# A minibinder against a DUF4287 domain-containing protein

A loop-borne tryptophan is the most distinctive residue of this site on the target, a DUF4287 domain-containing protein from Actinomycetota. The site also includes helices, partly hydrophobic strands, and loops rich in serine and basic residues.

Target sequence: MRFLAALQQDLSVVRTKAAKYDSPVATKNPERDSYFPAIEAKHGRPMSYWFKQMRKISDFKYAEQIAFLRKEHGFSQTHANALVLYCRGSKSSSRYGSVANYLAQFDETKRKTATWIFKAITDKYPKMELVLAWNQPMLKMESKYILGLSVHNHHILIAPCSAEVLEEFKSRLVAYEMNKKTFKVPVDWEVDSKLLQDLAAARLAE

Starting binder, 67 residues: GDDDDDEMSAEELLALYQKDPSLAAFILFEQNGGDDAADAADFDFNDPEDIFFFEIFLMFLLDREND

Predicted structure:
């Protein structure tokens, strides 16, 4: 291996790494290159090898790129995702940016009902934070998610953040259509503050 | 620009999730506007809370598609 060729490869790697430091936002997301030392150690190849593999399949959809790394090379999901998204130049983003922007897309009745659902809980637990998680509005106490919702055309889905809490409340939810993790309320629901506060209290006690 | 024939429905993603949750998550987030692929990068399949929220998110999308 010639000394000048090694220097040119090093300069190429430096140019590639410089682009990733401009990523604008990452929630729970360390910078993607933070996984690269672990990838090299686990698979016994330098990242230049993996970048070359990714260039060979640059026209694959990213699910196919993930499957290639996982099935052919034994990558974990986290490592495969870090490599694929780094190579594609993907940006972390929340579609809405804030709970207020999420709600702004809906008519007044839907916004009012969703706001009152959260207010019923925060009136009793004012330290809770209303945040976006996975592009949906969620109430959070410290590091624990308590309750979230999704506004739809004909109803609002409410998700208590615990399957055990939802099962505990099954007899109190008989008036509502339920799934494994959610129950439906009308878009103009007369908000049942006691129910919501009791759901939140049960989740906080876990 | 490919047609919707290249995208998995919420029902297909639910079925895939039962077999390969990590792949289902990445496809789901990629299909939801491109920007959601970076949110899939934040998903930690060793974190039970992230798995639980993925299941909630998938249920929200399934209901929206049928609404």
């Amino acid at each position: 291996m010639r000394f000048l060729a090694a220097l040119q490869q090093d300069l190429s790697v430096v140019r590639t790494k410089a682009a990733k430091y401009d990523s604008p936002v990452a929630t729970k997301n360390p910078e993607r290159d933070s996984y690269f030392p672990a990838i090299e150690a686990k698979h016994g190849r330098p990242m230049s090898y993996w970048f070359k593999q990714m260039r060979k399949i640059s026209d694959f959809k990213y699910a196919e790129q993930i499957a290639f790394l996982r099935k052919e090379h034994g990558f974990s999901q986290t490592h495969a995702n870090a490599l694929v998204l780094y190579c594609r130049g993907s940006k972390s983003s929340s579609r809405y940016g804030s709970v207020a922007n999420y709600l702004a897309q809906f008519d007044e009745t839907k916004r009012k009902t969703a706001t009152w659902i959260f207010k019923a809980i925060t009136d009793k637990y004012p330290k809770m934070e209303l945040v976006l998680a996975w592009n949906q509005p969620m109430l959070k106490m410290e590091s624990k998610y308590i309750l979230g919702l999704s506004v739809h055309n004909h109803h609002i889905l409410i998700a208590p953040c615990s399957a055990e809490v939802l099962e505990e409340f099954k007899s109190r939810l008989v008036a509502y259509e339920m799934n494994k993790k959610t129950f439906k309320v009308p878009v103009d629901w007369e908000v049942d503050s006691k129910l919501l506060q009791d759901l939140a209290a049960a989740r906080l006690a876990e | 620009g490919d047609d919707d024939d290249d995208e998995m429905s919420a029902e297909e993603l639910l079925a895939l999730y039962q077999k390969d949750p990590s792949l289902a998550a990445f496809i789901l987030f990629e299909q939801n506007g491109g920007d959601d692929a970076a949110d899939a990068a934040d998903f930690d399949f060793n974190d039970p809370e992230d798995i639980f929220f993925f299941e909630i998110f998938l249920m929200f999308l399934l209901d929206r598609e049928n609404d």

All structures and changes in binding described here come from computation on predicted interfaces, not from measurement. Each round makes replacements in the parent sequence, the best design up to that point. The starting binder cannot be placed reliably on the target, so its contacts are unknown.

## The binder's helices and acidic N-terminus

Round 1 makes E55L/R64N, removing opposite charges from helix 4. Predicted binding is reduced, and the pose remains uncertain.

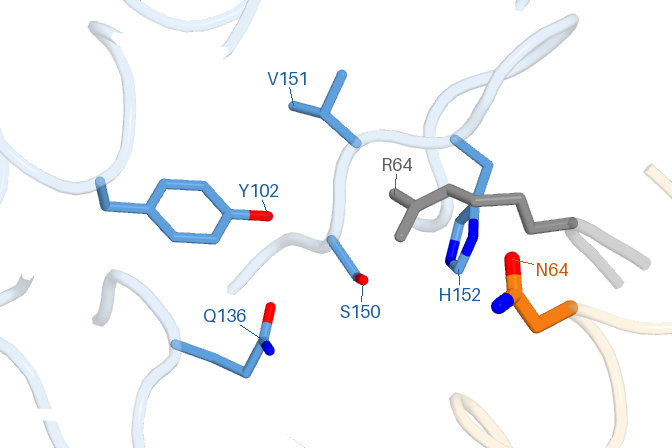
R64N near target Y102, Q136, S150, V151 and H152, with the old side chain gray, the new one orange and target residues blue. In every panel, a dashed line is a polar contact in that particular model; the description keeps to bonds found in a majority of the models.

Round 2 makes L23I/E49R/F54I in helices 2 and 4. One would expect this variant to bind more weakly than the parent sequence. No dependable contacts are available to explain why.

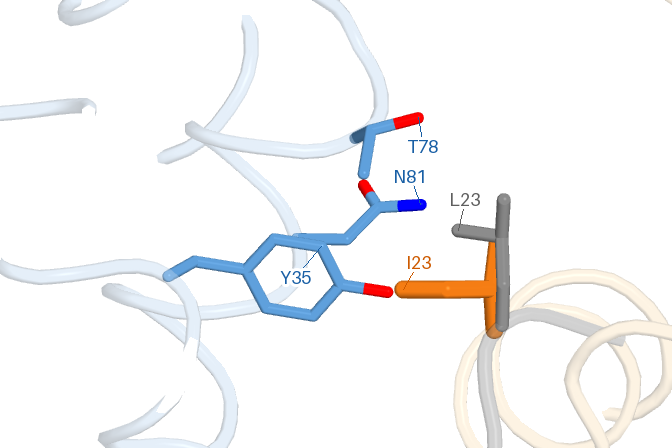
L23I near target Y35, T78 and N81, with the old binder overlaid on the new pose.

Round 3 removes aspartates from helices 3 and 4 through D39Q/D42H/D63L. This weakens the modelled association, with the binder's placement still unresolved.

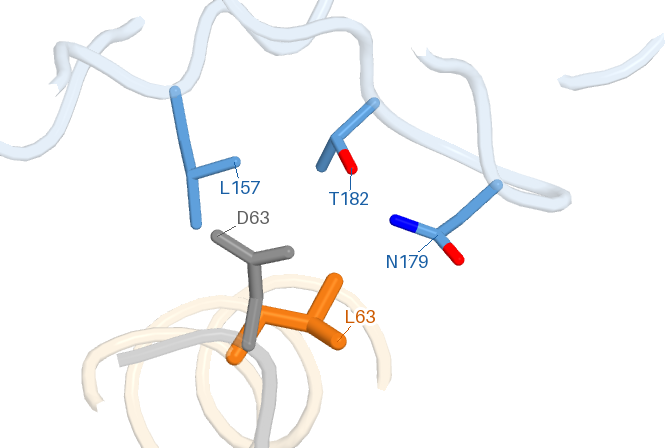
D63L near target L157, N179 and T182, with the old binder overlaid on the new pose.

Round 4 puts larger side chains on the same helices with A37Q/A38L/E55W. Computed binding declines, and no clear interface emerges.

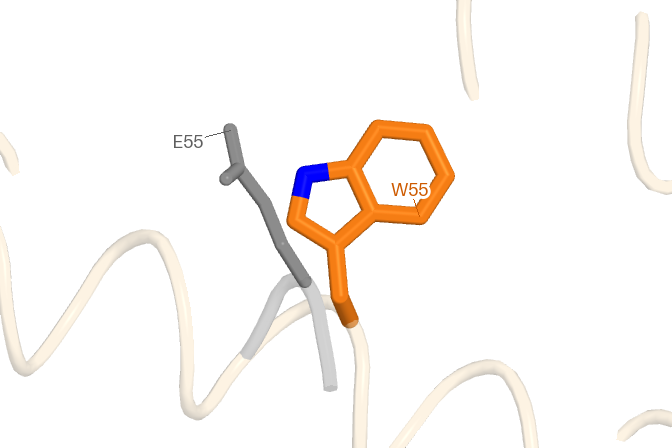
E55W, with the old binder overlaid on the new pose and no target residue near enough to draw.

Round 5 tries D39P/D42T/F60Q, again in helices 3 and 4. The variant is expected to bind less tightly, and it too lacks a reliable pose.

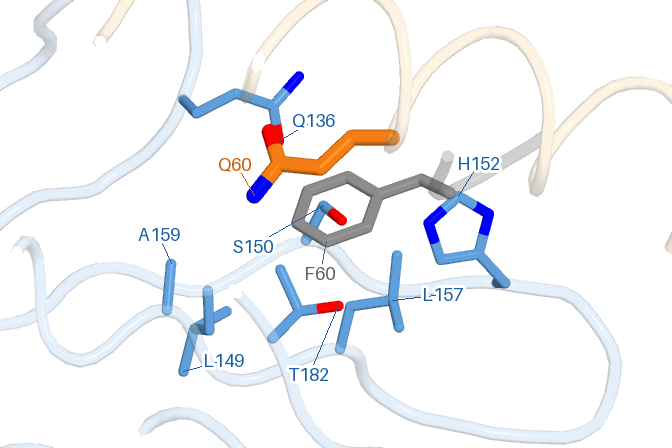
F60Q among target Q136, L149, L157 and A159.

Round 6 combines E30Y in helix 2 with F52E/D63A in helix 4. The predicted association weakens. The geometry stays uncertain, and no single replacement can be blamed.

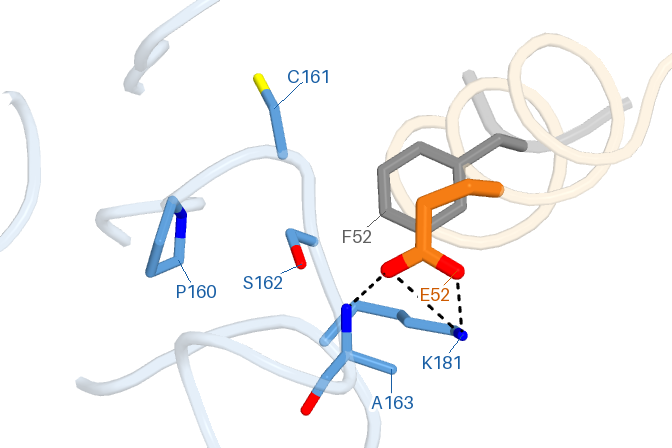
F52E near target C161, S162, A163 and K181.

Round 7 makes D6E/D42S/F60H, spanning the N-terminal loop and helices 3 and 4. Modelled binding falls, with no trustworthy contacts to interpret. The starting design remains the parent sequence.

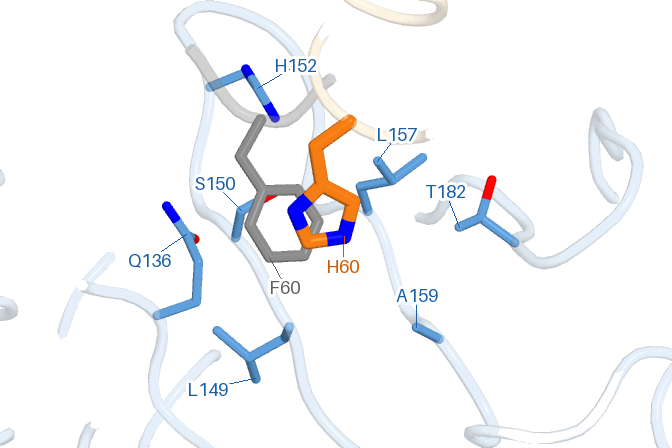
F60H among target Q136, L149, H152 and L157.

Round 8 pairs D5P/E7D in the N-terminal loop with D39E in helix 3. One would expect tighter binding, and the variant becomes the parent sequence. A credible pose now appears: binder P5 rests against target Y62 and L85, binder E39 grazes target R95 and W134, and binder D7 makes no lasting contact. Proline's nonpolar ring plausibly suits its hydrophobic neighbours better than a carboxylate would, although its effect is not isolated.

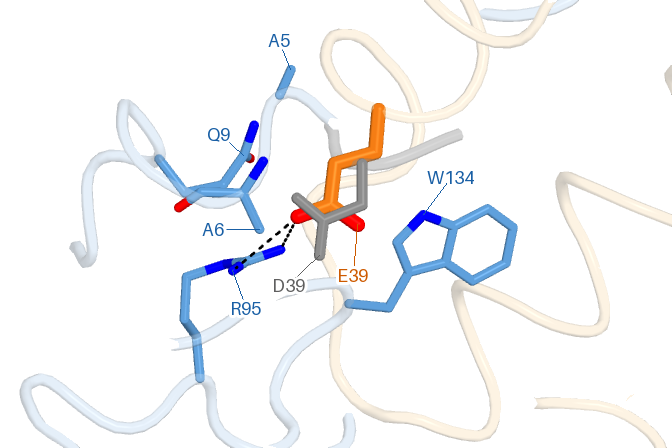
D39E near target R95 and W134, with the old binder overlaid on the new pose.

## Around target W134 and the serine-rich loop

Round 9 makes F29H/E30Y/F52M. In binder helix 2, F29 lies against target W134 and E30 forms a salt bridge with target R32. In helix 4, F52 covers target C161, S162, A163 and K181. The replacements greatly strengthen the predicted association and are carried forward.

Binder H29 retains the tryptophan contact, while M52 keeps only target C161. Binder Y30 packs against target L85 and hydrogen-bonds to target R32 and the K91 backbone, while its own backbone bonds to target S93. Elsewhere, binder D20 gains a salt bridge with target R70, and some contacts lapse. Tyrosine's combination of ring and hydroxyl probably suits this mixed surface. Context matters, however, since E30Y also belongs to the unsuccessful set in round 6.

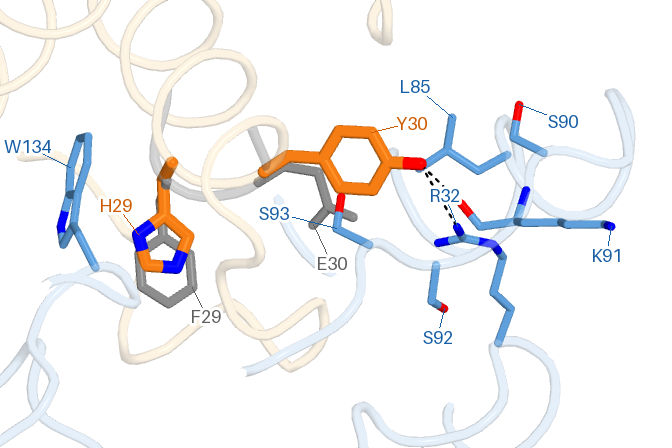
E30Y and F29H with target R32, L85, K91, S93 and W134.

Round 10 makes Y30V/I56M, replacing that tyrosine and a helix 4 isoleucine that touches target A159, C161 and K181. Predicted binding drops sharply, so the parent sequence stands. Binder V30 preserves only the backbone bond to target S93, and binder M56 meets target M138 and A159. Loss of the ring and hydroxyl is a likely cause, though repacking around position 56 may contribute.

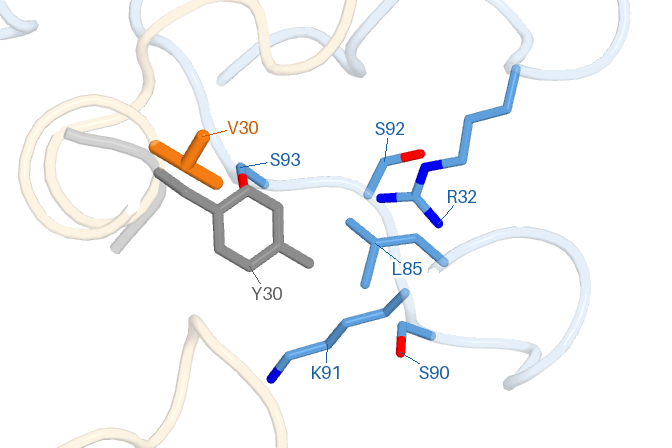
Y30V with target R32, L85 and S90 through S93.

## The binder's termini

Round 11 makes D3S/A40S/D67L. Binder D3 contacts target K61 and the Y62 backbone and forms a salt bridge with target R88. Binder D67 lies along target H152, N153 and H154, hydrogen-bonding to the latter two, while A40 in binder helix 3 has no steady partner. The variant is expected to bind far more weakly and is set aside.

Binder S3 only brushes the target, S40 stays unengaged, and L67 merely leans on target N153. The terminal carboxylates probably supply polar interactions that these replacements cannot, even though binder D4 takes over the bridge to target R88.

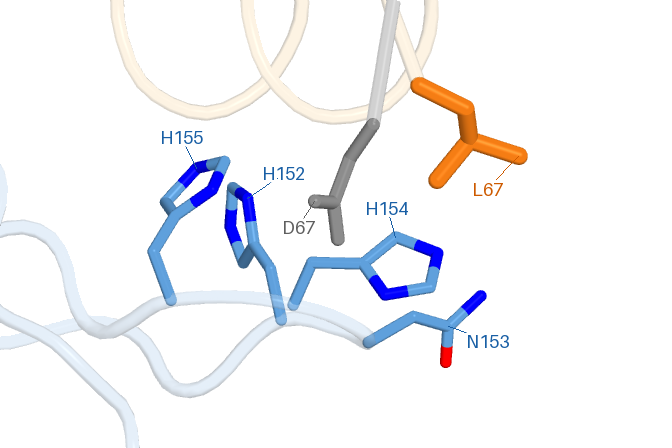
D67L beside target H152, N153, H154 and H155.

## The faces of binder helices 2 to 4

Round 12 makes A25I/E39K/F57Y, one in each helix. Binder A25 and E39 skim target W134 and K20, respectively, and binder F57 sits against target W134, Q136 and M138. The computed association is essentially unaltered, and the parent sequence is retained. Binder I25 now packs against target W134, but binder H29 loses that contact. Binder Y57 gives up target M138, and binder K39 finds no partner. Gains and losses may simply cancel.

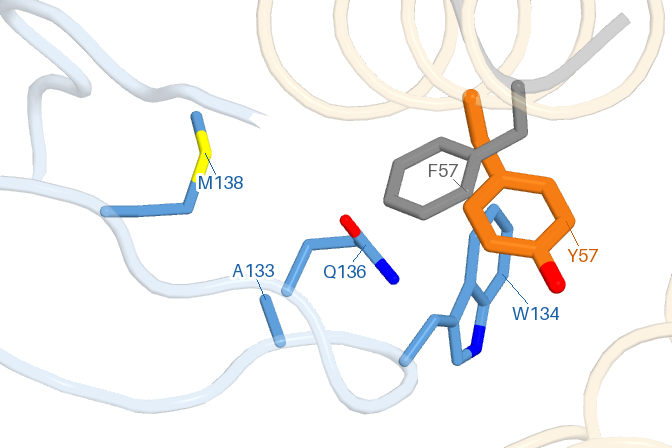
F57Y with target A133, W134, Q136 and M138.

Round 13 makes L23T/N32L/A37P. In binder helix 2, L23 touches target Y62, A63 and I66, and the backbone of binder N32 bonds to target N135. In helix 3, A37 just reaches target T78. Predicted binding improves, giving a new parent sequence.

The pose shifts, with binder T23 hydrogen-bonding to target Q77 and N81, and binder P37 settling against target Y35 and A82. Binder L32 keeps the backbone bond, and target R88 trades binder D3 for D4. The new hydroxyl, the proline's packing or both could account for the gain.

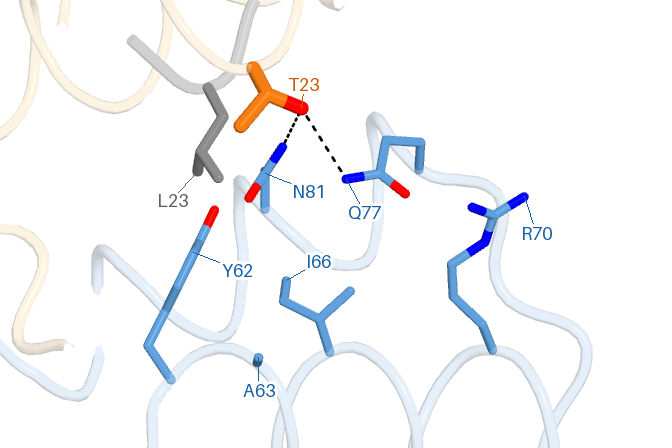
L23T with target Y62, A63, I66, Q77 and N81.

## The target's strands and adjoining loops

Round 14 makes D35G/D63A. The binder's loop residue D35 forms a salt bridge with target R32. In helix 4, D63 pairs with target K184, hydrogen-bonds to target H152 and H155, and touches target L157. One would expect the variant to bind more tightly, and both replacements are kept.

Binder G35 makes only glancing contacts, while A63 nestles against target H152 and L157. Binder P37 now reaches target R32, and binder A40 reaches target W134. The contacts do not readily explain a gain that sacrifices salt bridges; perhaps the aspartates cost more to desolvate than they return. D63A also occurs in round 6, so any benefit may depend on its background.

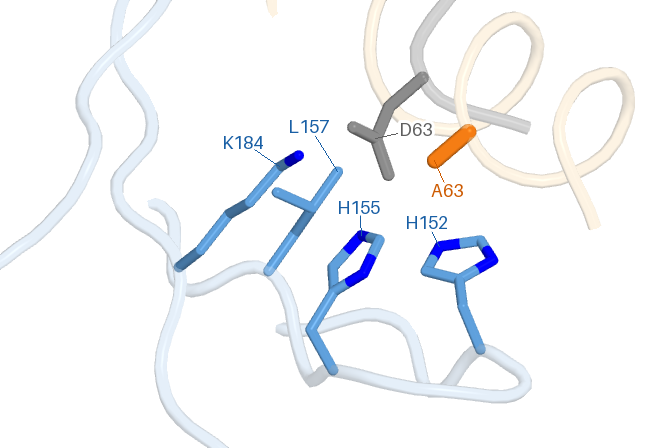
D63A with target H152, H155, L157 and K184.

Round 15 makes I27V/D50L/M59E. Binder I27, in helix 2, touches target Y62. In helix 4, D50 has no stable contact and M59 lies against target N179 and K180. The replacements greatly weaken the modelled association and are discarded.

In a shifted pose, binder V27 keeps target Y62, binder L50 reaches target W134, and binder E59 hydrogen-bonds along target K180 to T182. However, binder D6, F26 and Y30 each lose an interaction. Those losses, or partial burial of the glutamate, may outweigh the new bonds.

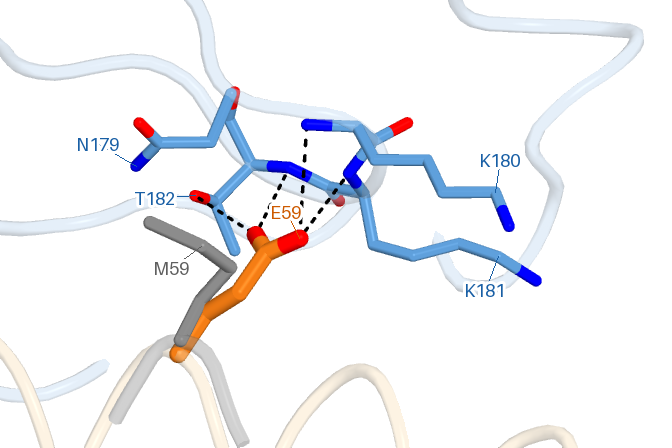
M59E beside target N179, K180, K181 and T182.

Round 16 makes G1N/F57M/R64K. The binder's terminal G1 has no persistent contact. In helix 4, F57 packs against target W134, Q136 and M138, and binder R64 bonds to the backbone of target S92. Predicted binding is about unchanged, and the parent sequence stays. Binder N1 remains free, M57 loses target M138, and binder K64 loses the hydrogen bond. These interactions may be dispensable, or offset by new ones such as binder D3 with target Y62.

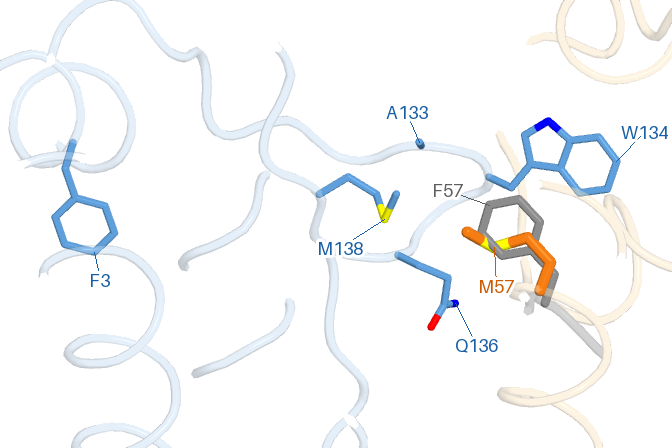
F57M with target F3, A133, W134, Q136 and M138.

## The interface as a whole

The best design comes from round 14 and carries D5P/E7D/L23T/F29H/E30Y/N32L/D35G/A37P/D39E/F52M/D63A. Its interface is modelled with confidence, and its predicted binding is far better than that of the start.

Final sequence: GDDDPDDMSAEELLALYQKDPSTAAFILHYQLGGGDPAEAADFDFNDPEDIMFFEIFLMFLLAREND

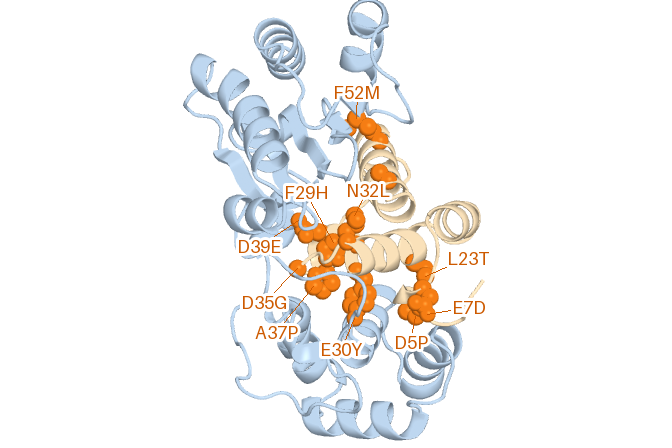
The final complex, with the target pale blue, the binder pale orange and side chains that differ from the start as orange spheres.

The predictions favor tyrosine at binder position 30, packing against target R32 and L85 and bonding to the backbone of the serine-rich loop. They favor prolines at 5 and 37, against target Y62 and Y35 respectively, and a small hydroxyl side chain at 23, facing target Q77. Binder L28, H29, F43 and F57 gather around target W134, while binder M52, I56, F60 and A63 present a nonpolar face to the strands and nearby loops. Acidic termini suit target R88 and the loop beginning at target H152.

The predictions argue against shrinking binder Y30, stripping the terminal aspartates, or placing a negative charge at position 59. Each preference is inferred from replacements made in groups, and added hydrogen bonds or salt bridges do not by themselves ensure better predicted binding.